# Substitutions in a minibinder against a GIY-YIG domain protein

The target was a GIY-YIG domain-containing protein, possibly a single domain of it. Its site combined hydrophobic and aromatic side chains from strands and helices with charged residues and surrounding loops.

Target sequence: MVEKFTNWVQWEDRNSLVGIKYPGIYCIAVSSKPLNTFDFIPELEYIGMTNSKSGLRSRLNQFDDTIKKKRTNHGGADRFLYAYQNYDEVKSNIYVAIRPFECNIKNPLPKDLRIMGEVAKCEYDCWAIYIEKNGKYPKFNDMSNAPKFSKSK

Starting minibinder, 67 residues: MDEEILRLRSPEEFEAAARSIGNPLYRLRLILAFDFFLRQNGLDDDETSDAAMRKIADGFAEADRRQ

Predicted starting complex, target first:
Amino acid sequence: MVEKFTNWVQWEDRNSLVGIKYPGIYCIAVSSKPLNTFDFIPELEYIGMTNSKSGLRSRLNQFDDTIKKKRTNHGGADRFLYAYQNYDEVKSNIYVAIRPFECNIKNPLPKDLRIMGEVAKCEYDCWAIYIEKNGKYPKFNDMSNAPKFSKSK
Amino acid sequence: MDEEILRLRSPEEFEAAARSIGNPLYRLRLILAFDFFLRQNGLDDDETSDAAMRKIADGFAEADRRQ
């Protein structure tokens, strides 16, 4: 399983990941120590999946675009430069790794639909491996803390 | 802050929380929690997810105006 993943890269380097245009699994970790070789380490906070026609690149770019809605018209930015040095270092502690599945999700043949099914199964397999190694779901995949939204109202 | 994010139960609560978060790490953590919420509720198609995330981004923009 782990041999199918890319190595960890820092978030800002995510578009260098081989296979990022395909559907697949993505993992997000936060670590003050450099990460490289992928494994289901405790610092891994989220396991996500996409089978969308836009692939892994679009999902991760959606997250990045959402984060970057911070406006720049605050007068204190230059004044806080030294405080932000640690902030920039904390931001650089976000890592991503992917497990891409090469298939034609835009115009799928029957074989591509089967691969898309394997993506969905792989997410459950990754959760299972993480729990076996760490004793719990990743922090932001904990189903006991993610209640179903009620549709009755 | 992580515990507060993990208690959120509706799209409106995620949107409200976004109005108070300026830190990029906690912005990402809110987005991850919200992505999982959307998936668990079958709201994760590209169009629905994009619209929902734009509302989160609006909240982050409001947080920036308060700085």
């Amino acid at each position: 399983m782990v041999e199918k993943f890319t190595n960890w890269v820092q978030w800002e380097d995510r578009n260098s990941l081989v296979g990022i245009k395909y559907p697949g699994i993505y993992c997000i970790a936060v670590s003050s120590k450099p990460l490289n070789t992928f494994d289901f380490i405790p610092e891994l906070e989220y396991i996500g999946m996409t089978n969308s026609k836009s692939g892994l690149r679009s999902r991760l770019n959606q997250f990045d675009d959402t984060i970057k809605k911070k406006r720049t018209n605050h007068g204190g930015a230059d004044r806080f430069l030294y405080a932000y040095q640690n902030y920039d270092e904390v931001k650089s502690n976000i890592y991503v790794a992917i497990r891409p599945f090469e298939c034609n999700i835009k115009n799928p043949l029957p074989k591509d639909l089967r691969i898309m099914g394997e993506v969905a199964k792989c997410e459950y397999d990754c959760w299972a491996i993480y729990i076996e190694k760490n004793g719990k779901y990743p922090k932001f995949n904990d189903m006991s803390n993610a209640p179903k939204f009620s549709k009755s109202k | 802050m992580d515990e507060e994010i993990l208690r959120l139960r509706s799209p409106e609560e995620f949107e409200a929380a976004a109005r108070s978060i300026g830190n990029p790490l906690y912005r990402l953590r809110l987005i991850l929690a919200f992505d999982f919420f959307l998936r668990q509720n079958g709201l994760d198609d590209d169009e629905t997810s994009d619209a929902a995330m734009r509302k989160i981004a609006d909240g982050f923009a409001e947080a920036d105006r308060r700085q």

Binder helix 3 lay across target Tyr46, Phe63 and Ile67, helix 4 ran past target Gln62 and Thr66, and helix 1 met target Lys139 and Phe140. All structures and binding effects were computed, not measured. Each round began from the best design so far, called the reference.

## Round 1: Leu32 to His

Binder Leu32, in helix 3, rested against target Ile28, Tyr46 and Phe63. With His there, the binder was expected to bind far less avidly than the reference, and the substitution was dropped. His kept those neighbours and added a backbone hydrogen bond with target Tyr46, which probably could not repay the cost of burying a polar ring in a hydrophobic patch.

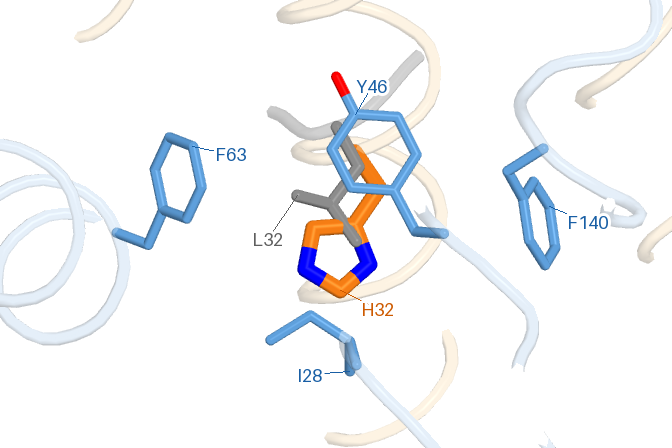
Leu32 to His, with the old side chain gray, the new one orange, and target Ile28, Tyr46, Phe63 and Phe140 blue. Each close-up shows one of several predicted models, with close polar atoms joined by dashes; the description keeps to bonds found in a majority of the models.

## Round 2: Leu6 to Met and Leu28 to Lys

Binder Leu6, in helix 1, touched target Lys139, Phe140 and Asn145; binder Leu28, in helix 3, touched target Ile67 and Ile94. Predicted binding was impaired, and neither substitution was kept. Met lost target Asn145, while Lys stayed against both isoleucines. A charge in that nonpolar setting was a plausible cause, though the two effects were not separated.

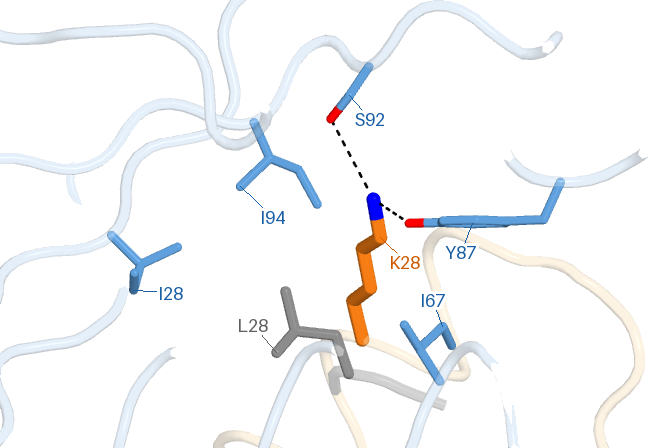
Leu28 to Lys, with target Ile28, Ile67 and Ile94.

## Round 3: Asp46 to His

Binder Asp46, in helix 4, hydrogen-bonded to target Ser52 and formed a salt bridge with target Arg59. The binder bearing His underperformed the reference in the predictions and was set aside. His only grazed target Ser58 and Gln62, suggesting that a mostly neutral ring could not replace the carboxylate.

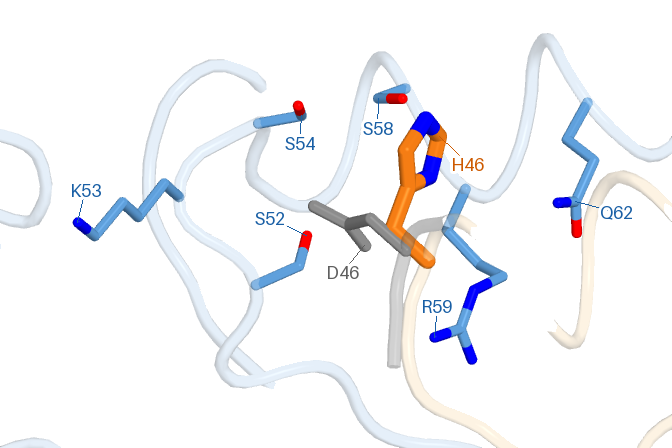
Asp46 to His, with target Ser52, Ser58, Arg59 and Gln62.

## Round 4: Ile56 to Ala

Binder Ile56, in helix 4, leaned on target Thr66. With Ala in its place, computed binding worsened, so Ile stayed. Ala scarcely reached the threonine, and binder Met53 lost contact with target Phe63. The larger side chain probably helped seat helix 4.

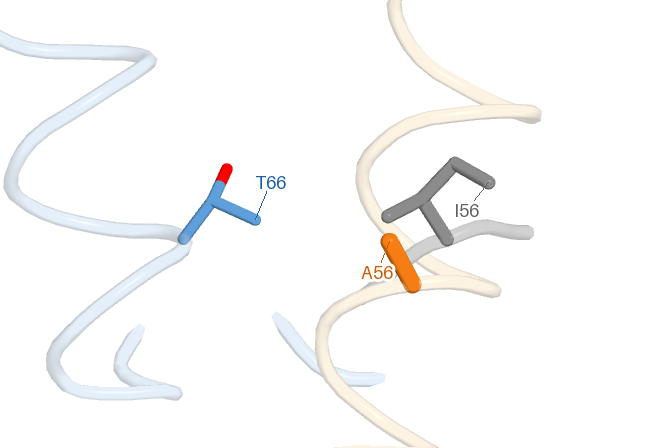
Ile56 to Ala, with target Thr66.

## Round 5: Arg27 to Val and Asp35 to Lys

In helix 3, binder Arg27 touched target Ile67. Binder Asp35 hydrogen-bonded to target Tyr26 and Tyr46, lay against target Phe63 and formed a salt bridge with target Arg59. Applied to the reference, the pair strongly disfavored predicted binding and was rejected. No reliable complex emerged. Placing a positive charge beside target Arg59 was the likeliest problem, but Val may have contributed.

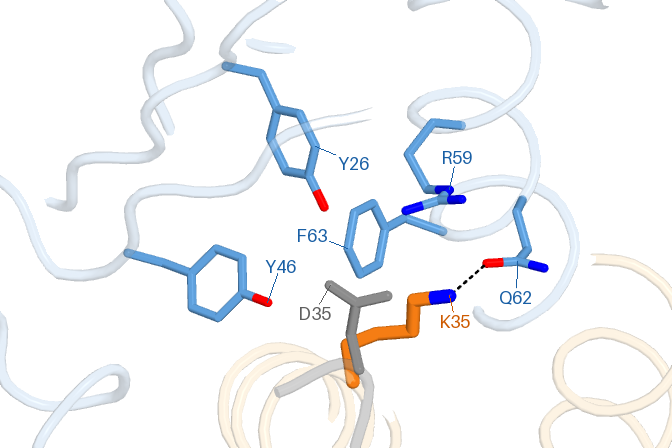
Asp35 to Lys, with target Tyr26, Tyr46 and Arg59.

## Round 6: Leu28 to Met

Binder Leu28 sat against target Ile67 and Ile94. With Met, the binder was predicted to bind more tightly, and it became the reference. Met kept both isoleucines and also reached target Trp11, although binder Arg27 lost target Ile67. A longer, flexible side chain apparently filled this patch better, without the charge that Lys had brought.

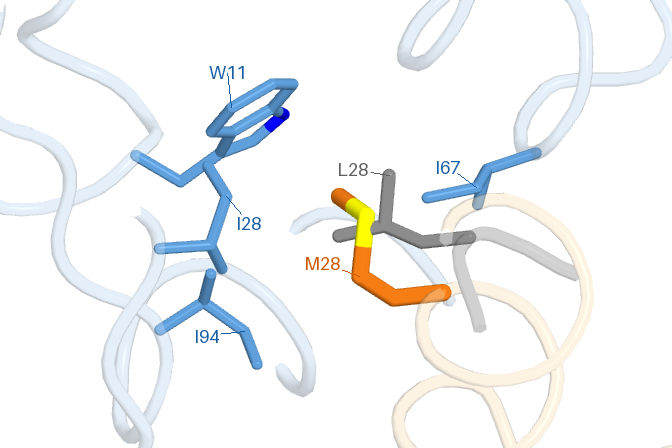
Leu28 to Met, with target Trp11, Ile67 and Ile94.

## Round 7: Leu6 to Phe and Phe36 to Val

Binder Leu6 touched target Lys139 and Phe140. Binder Phe36, in helix 3, nestled among target Tyr46, Trp127, Asn141, Met143 and Ala146, with a backbone hydrogen bond to the tyrosine. The variant was expected to bind far less avidly than the reference and was dropped. The new Phe6 added target Asn145, but Val retained only its packing against target Tyr46. Emptying the space filled by the aromatic ring probably dominated, though that substitution was not tested alone.

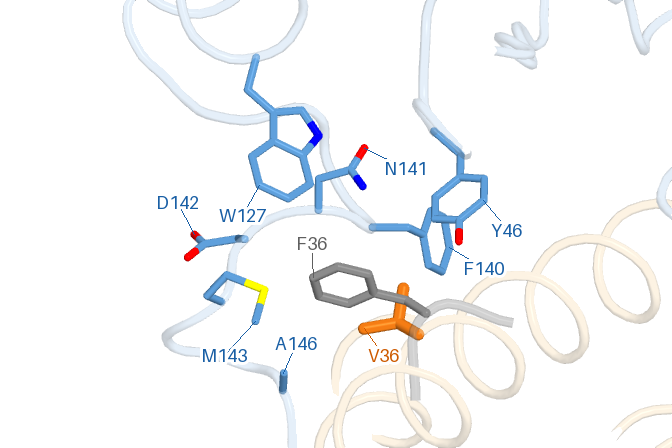
Phe36 to Val, with target Tyr46, Trp127, Asn141 and Met143.

## Round 8: Leu8 to Asp and Asp35 to His

Binder Leu8, in a loop, brushed target Pro147, while binder Asp35 linked target Tyr26, Tyr46 and Arg59. Modelled binding was severely impaired, and the reference stood. The variant could not be placed on the target with confidence. As in round 5, loss of the carboxylate was a likely cause, again confounded by a second substitution.

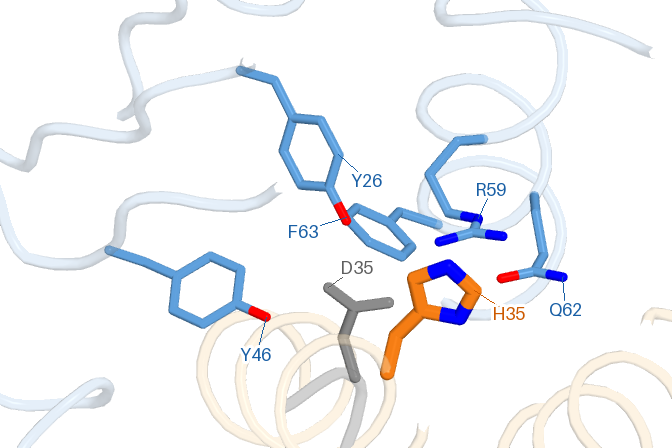
Asp35 to His, with the variant laid onto the earlier design's pose beside target Tyr26, Tyr46 and Arg59.

## Round 9: Leu32 to Tyr and Ile56 to Phe

Binder Leu32 contacted target Ile28, Tyr46 and Phe63, and binder Ile56 contacted target Thr66. The binder bearing both aromatics fell far below the reference in the predictions and was discarded. There was no dependable structure to interpret. Together with round 1, the result suggested that binder position 32 tolerated polar rings poorly, although Phe could also have crowded the interface.

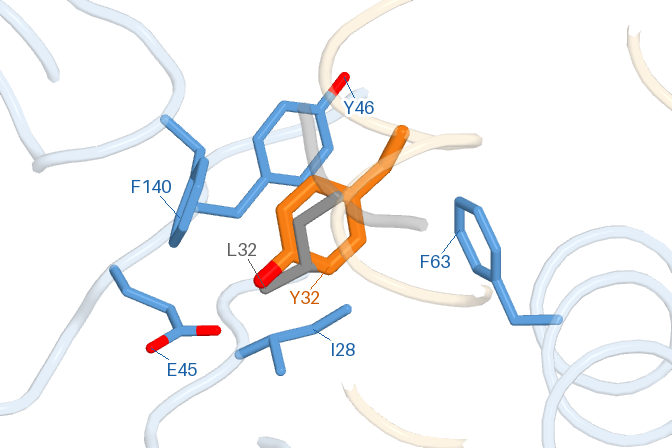
Leu32 to Tyr, with target Ile28, Tyr46 and Phe63.

## Round 10: Arg29 to His and Arg39 to Met

In helix 3, binder Arg29 paired with target Glu45, touched target Phe140 and lay near the positive charge of target Lys139. Binder Arg39 paired with target Glu123 and hydrogen-bonded to target Tyr46 and the Ile47 backbone. With both replaced, computed binding roughly held, and the reference was retained. His hydrogen-bonded to target Glu45, and Met lay against target Glu123 and Trp127. These contacts may have offset the lost salt bridges.

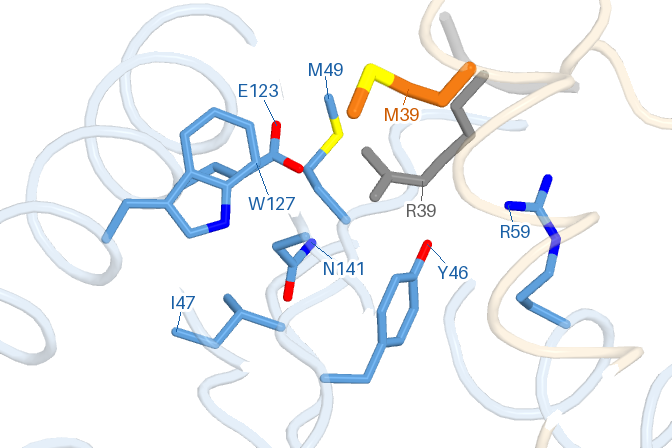
Arg39 to Met, with target Tyr46, Glu123 and Trp127.

## Round 11: Asp44 to Pro and Met53 to Arg

Binder Asp44, in a loop, made a backbone hydrogen bond with target Arg59; binder Met53, in helix 4, touched target Gln62 and Phe63. Together, the substitutions were predicted to disfavor binding heavily and were not kept. Pro made no lasting contact, the new Arg sat near target Arg59, and binder Asp46 lost its hydrogen bonds to target Ser52 and Ser54. Charge repulsion, a distorted loop or both could have been responsible.

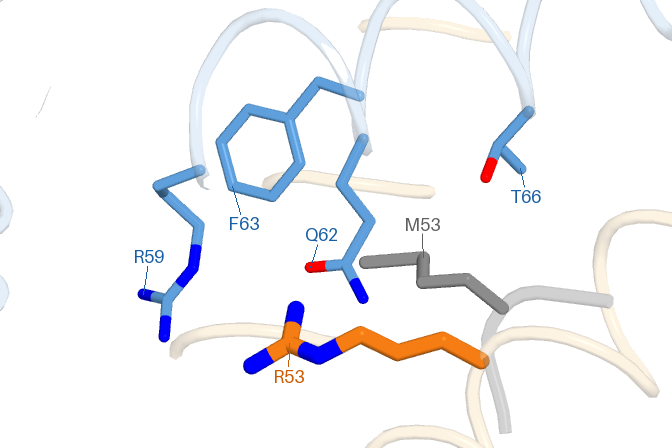
Met53 to Arg, with target Arg59, Gln62 and Phe63.

## Round 12: Arg29 to Lys

Binder Arg29 formed its salt bridge with target Glu45, next to target Lys139 and Phe140. With Lys, the binder was predicted to bind much like the reference, which stayed in place. Lys reproduced those contacts, so arginine's particular shape seemed unnecessary here.

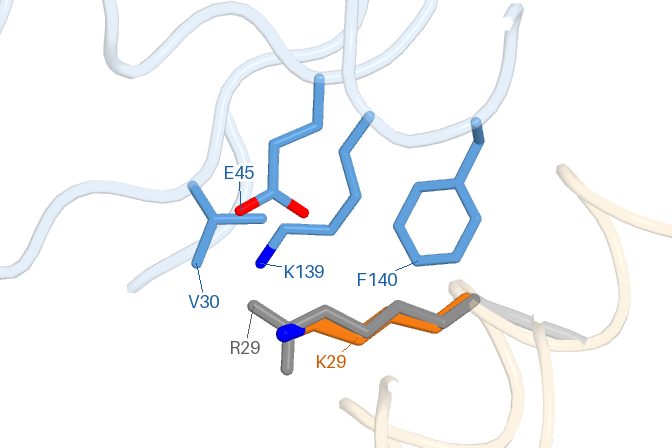
Arg29 to Lys, with target Glu45, Lys139 and Phe140.

## Round 13: Ile5 to Glu

Binder Ile5, in helix 1, made only glancing contact with target Phe140. The Glu variant was expected to bind about as avidly as the reference and was not adopted. Glu found no stable partner, and binder Asp2 lost its salt bridge with target Lys139. This end of the binder apparently contributed little.

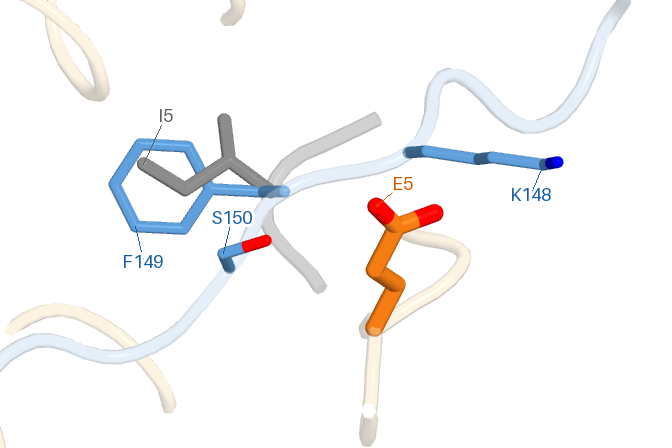
Ile5 to Glu, with the old binder laid onto the new pose beside target Lys148, Phe149 and Ser150.

## Round 14: Gln40 to Met and Ser49 to Tyr

Binder Gln40, in helix 3, touched target Lys148 and made a backbone hydrogen bond with it. Binder Ser49, in helix 4, hydrogen-bonded to target Gln62. Predicted binding was improved, and the double variant became the reference. Met now met target Trp127, Tyr lay along target Arg59 and Gln62, and binder Arg27 regained target Ile67. Broader packing seemed to outweigh the lost hydrogen bonds, but neither substitution could be credited alone.

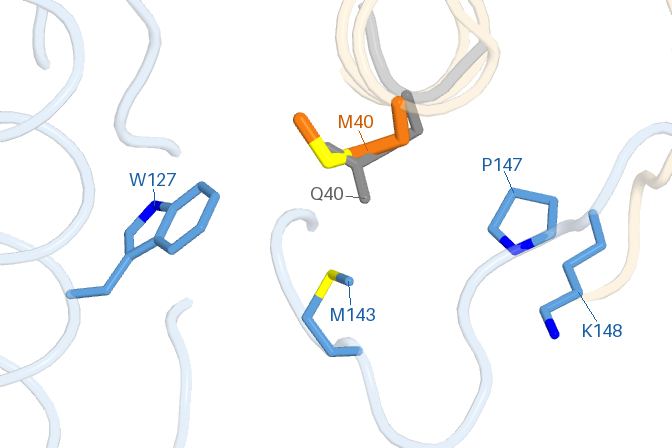
Gln40 to Met, with target Trp127, Met143 and Lys148.

## Round 15: Pro24 to Thr

Binder Pro24, early in helix 3, touched target Asn86, Tyr87 and Val90. The binder bearing Thr performed about like the reference in the predictions, and Pro was kept. Thr still reached target Tyr87 and Val90, so another compact side chain appeared sufficient.

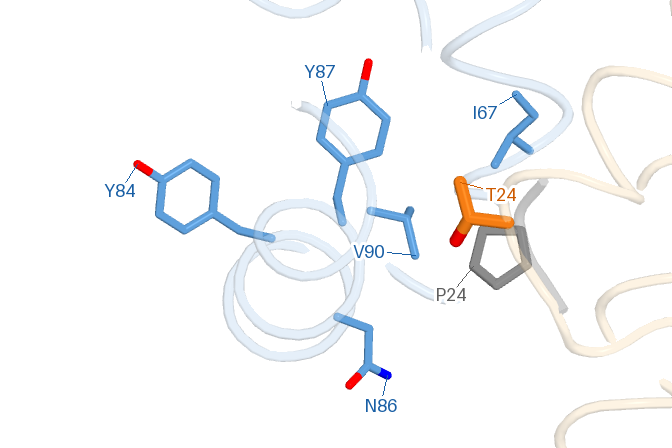
Pro24 to Thr, with target Asn86, Tyr87 and Val90.

## Round 16: Tyr49 to Leu

Binder Tyr49 rested on target Arg59 and Gln62. With Leu, computed binding worsened, so Tyr stayed. Leu hardly reached either residue, and binder Met40 lost target Trp127. Hydrophobicity alone seemed insufficient; the reach and flat face of the ring probably suited these long polar side chains.

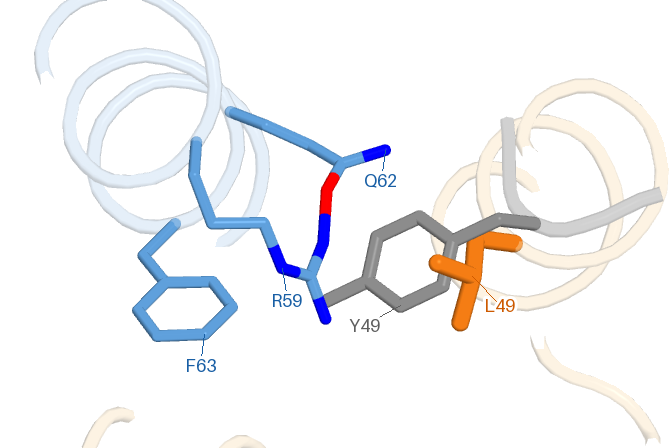
Tyr49 to Leu, with target Arg59, Gln62 and Phe63.

## Round 17: Gly22 to Ser

Binder Gly22, in the loop before helix 3, had no persistent contact with the target. Applied to the reference, Ser was about neutral for predicted binding and was not carried forward. It likewise found no partner, which probably explained the tolerance.

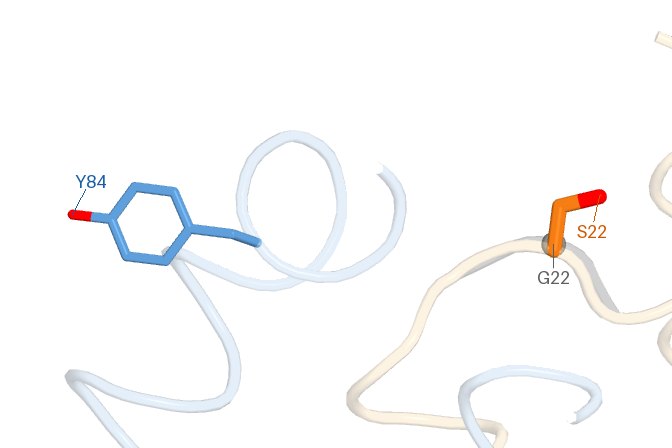
Gly22 to Ser, with target Tyr84.

## The resulting design

The best design was the reference from round 14, carrying Leu28 to Met, Gln40 to Met and Ser49 to Tyr. Its predicted binding was far better than that of the starting design, and its interface was modelled with confidence.

Final sequence: MDEEILRLRSPEEFEAAARSIGNPLYRMRLILAFDFFLRMNGLDDDETYDAAMRKIADGFAEADRRQ

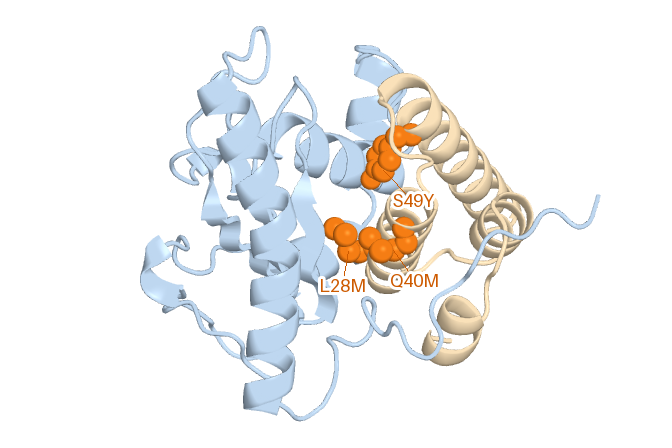
The whole final complex, with the target pale blue, the binder pale orange, and side chains that differ from the start as orange spheres.

## What this target wanted from a binder

The predictions favored an interface built on binder helix 3. Its hydrophobic face used Met28 to reach target Trp11, Ile67 and Ile94, aliphatic Leu32 against target Ile28, Tyr46 and Phe63, and aromatic Phe36 beside target Tyr46 and Trp127. Among these, binder Asp35 supplied a carboxylate for target Tyr26, Tyr46 and Arg59. The evidence for binder positions 35 and 36 came only from paired substitutions.

On binder helix 4, the predictions favored Asp46 near target Ser52, a substantial aliphatic side chain at position 56 against target Thr66, and Tyr49 over target Arg59 and Gln62. That tyrosine arrived together with binder Met40, which offered a nonpolar side chain to target Trp127. Binder positions 5, 22, 24, 29 and 39 accepted the replacements tried without a clear gain.

The predictions disfavored variants that put polar rings or charges into the hydrophobic patches, shrank well-packed side chains, or removed acids or added positive charge near target Arg59.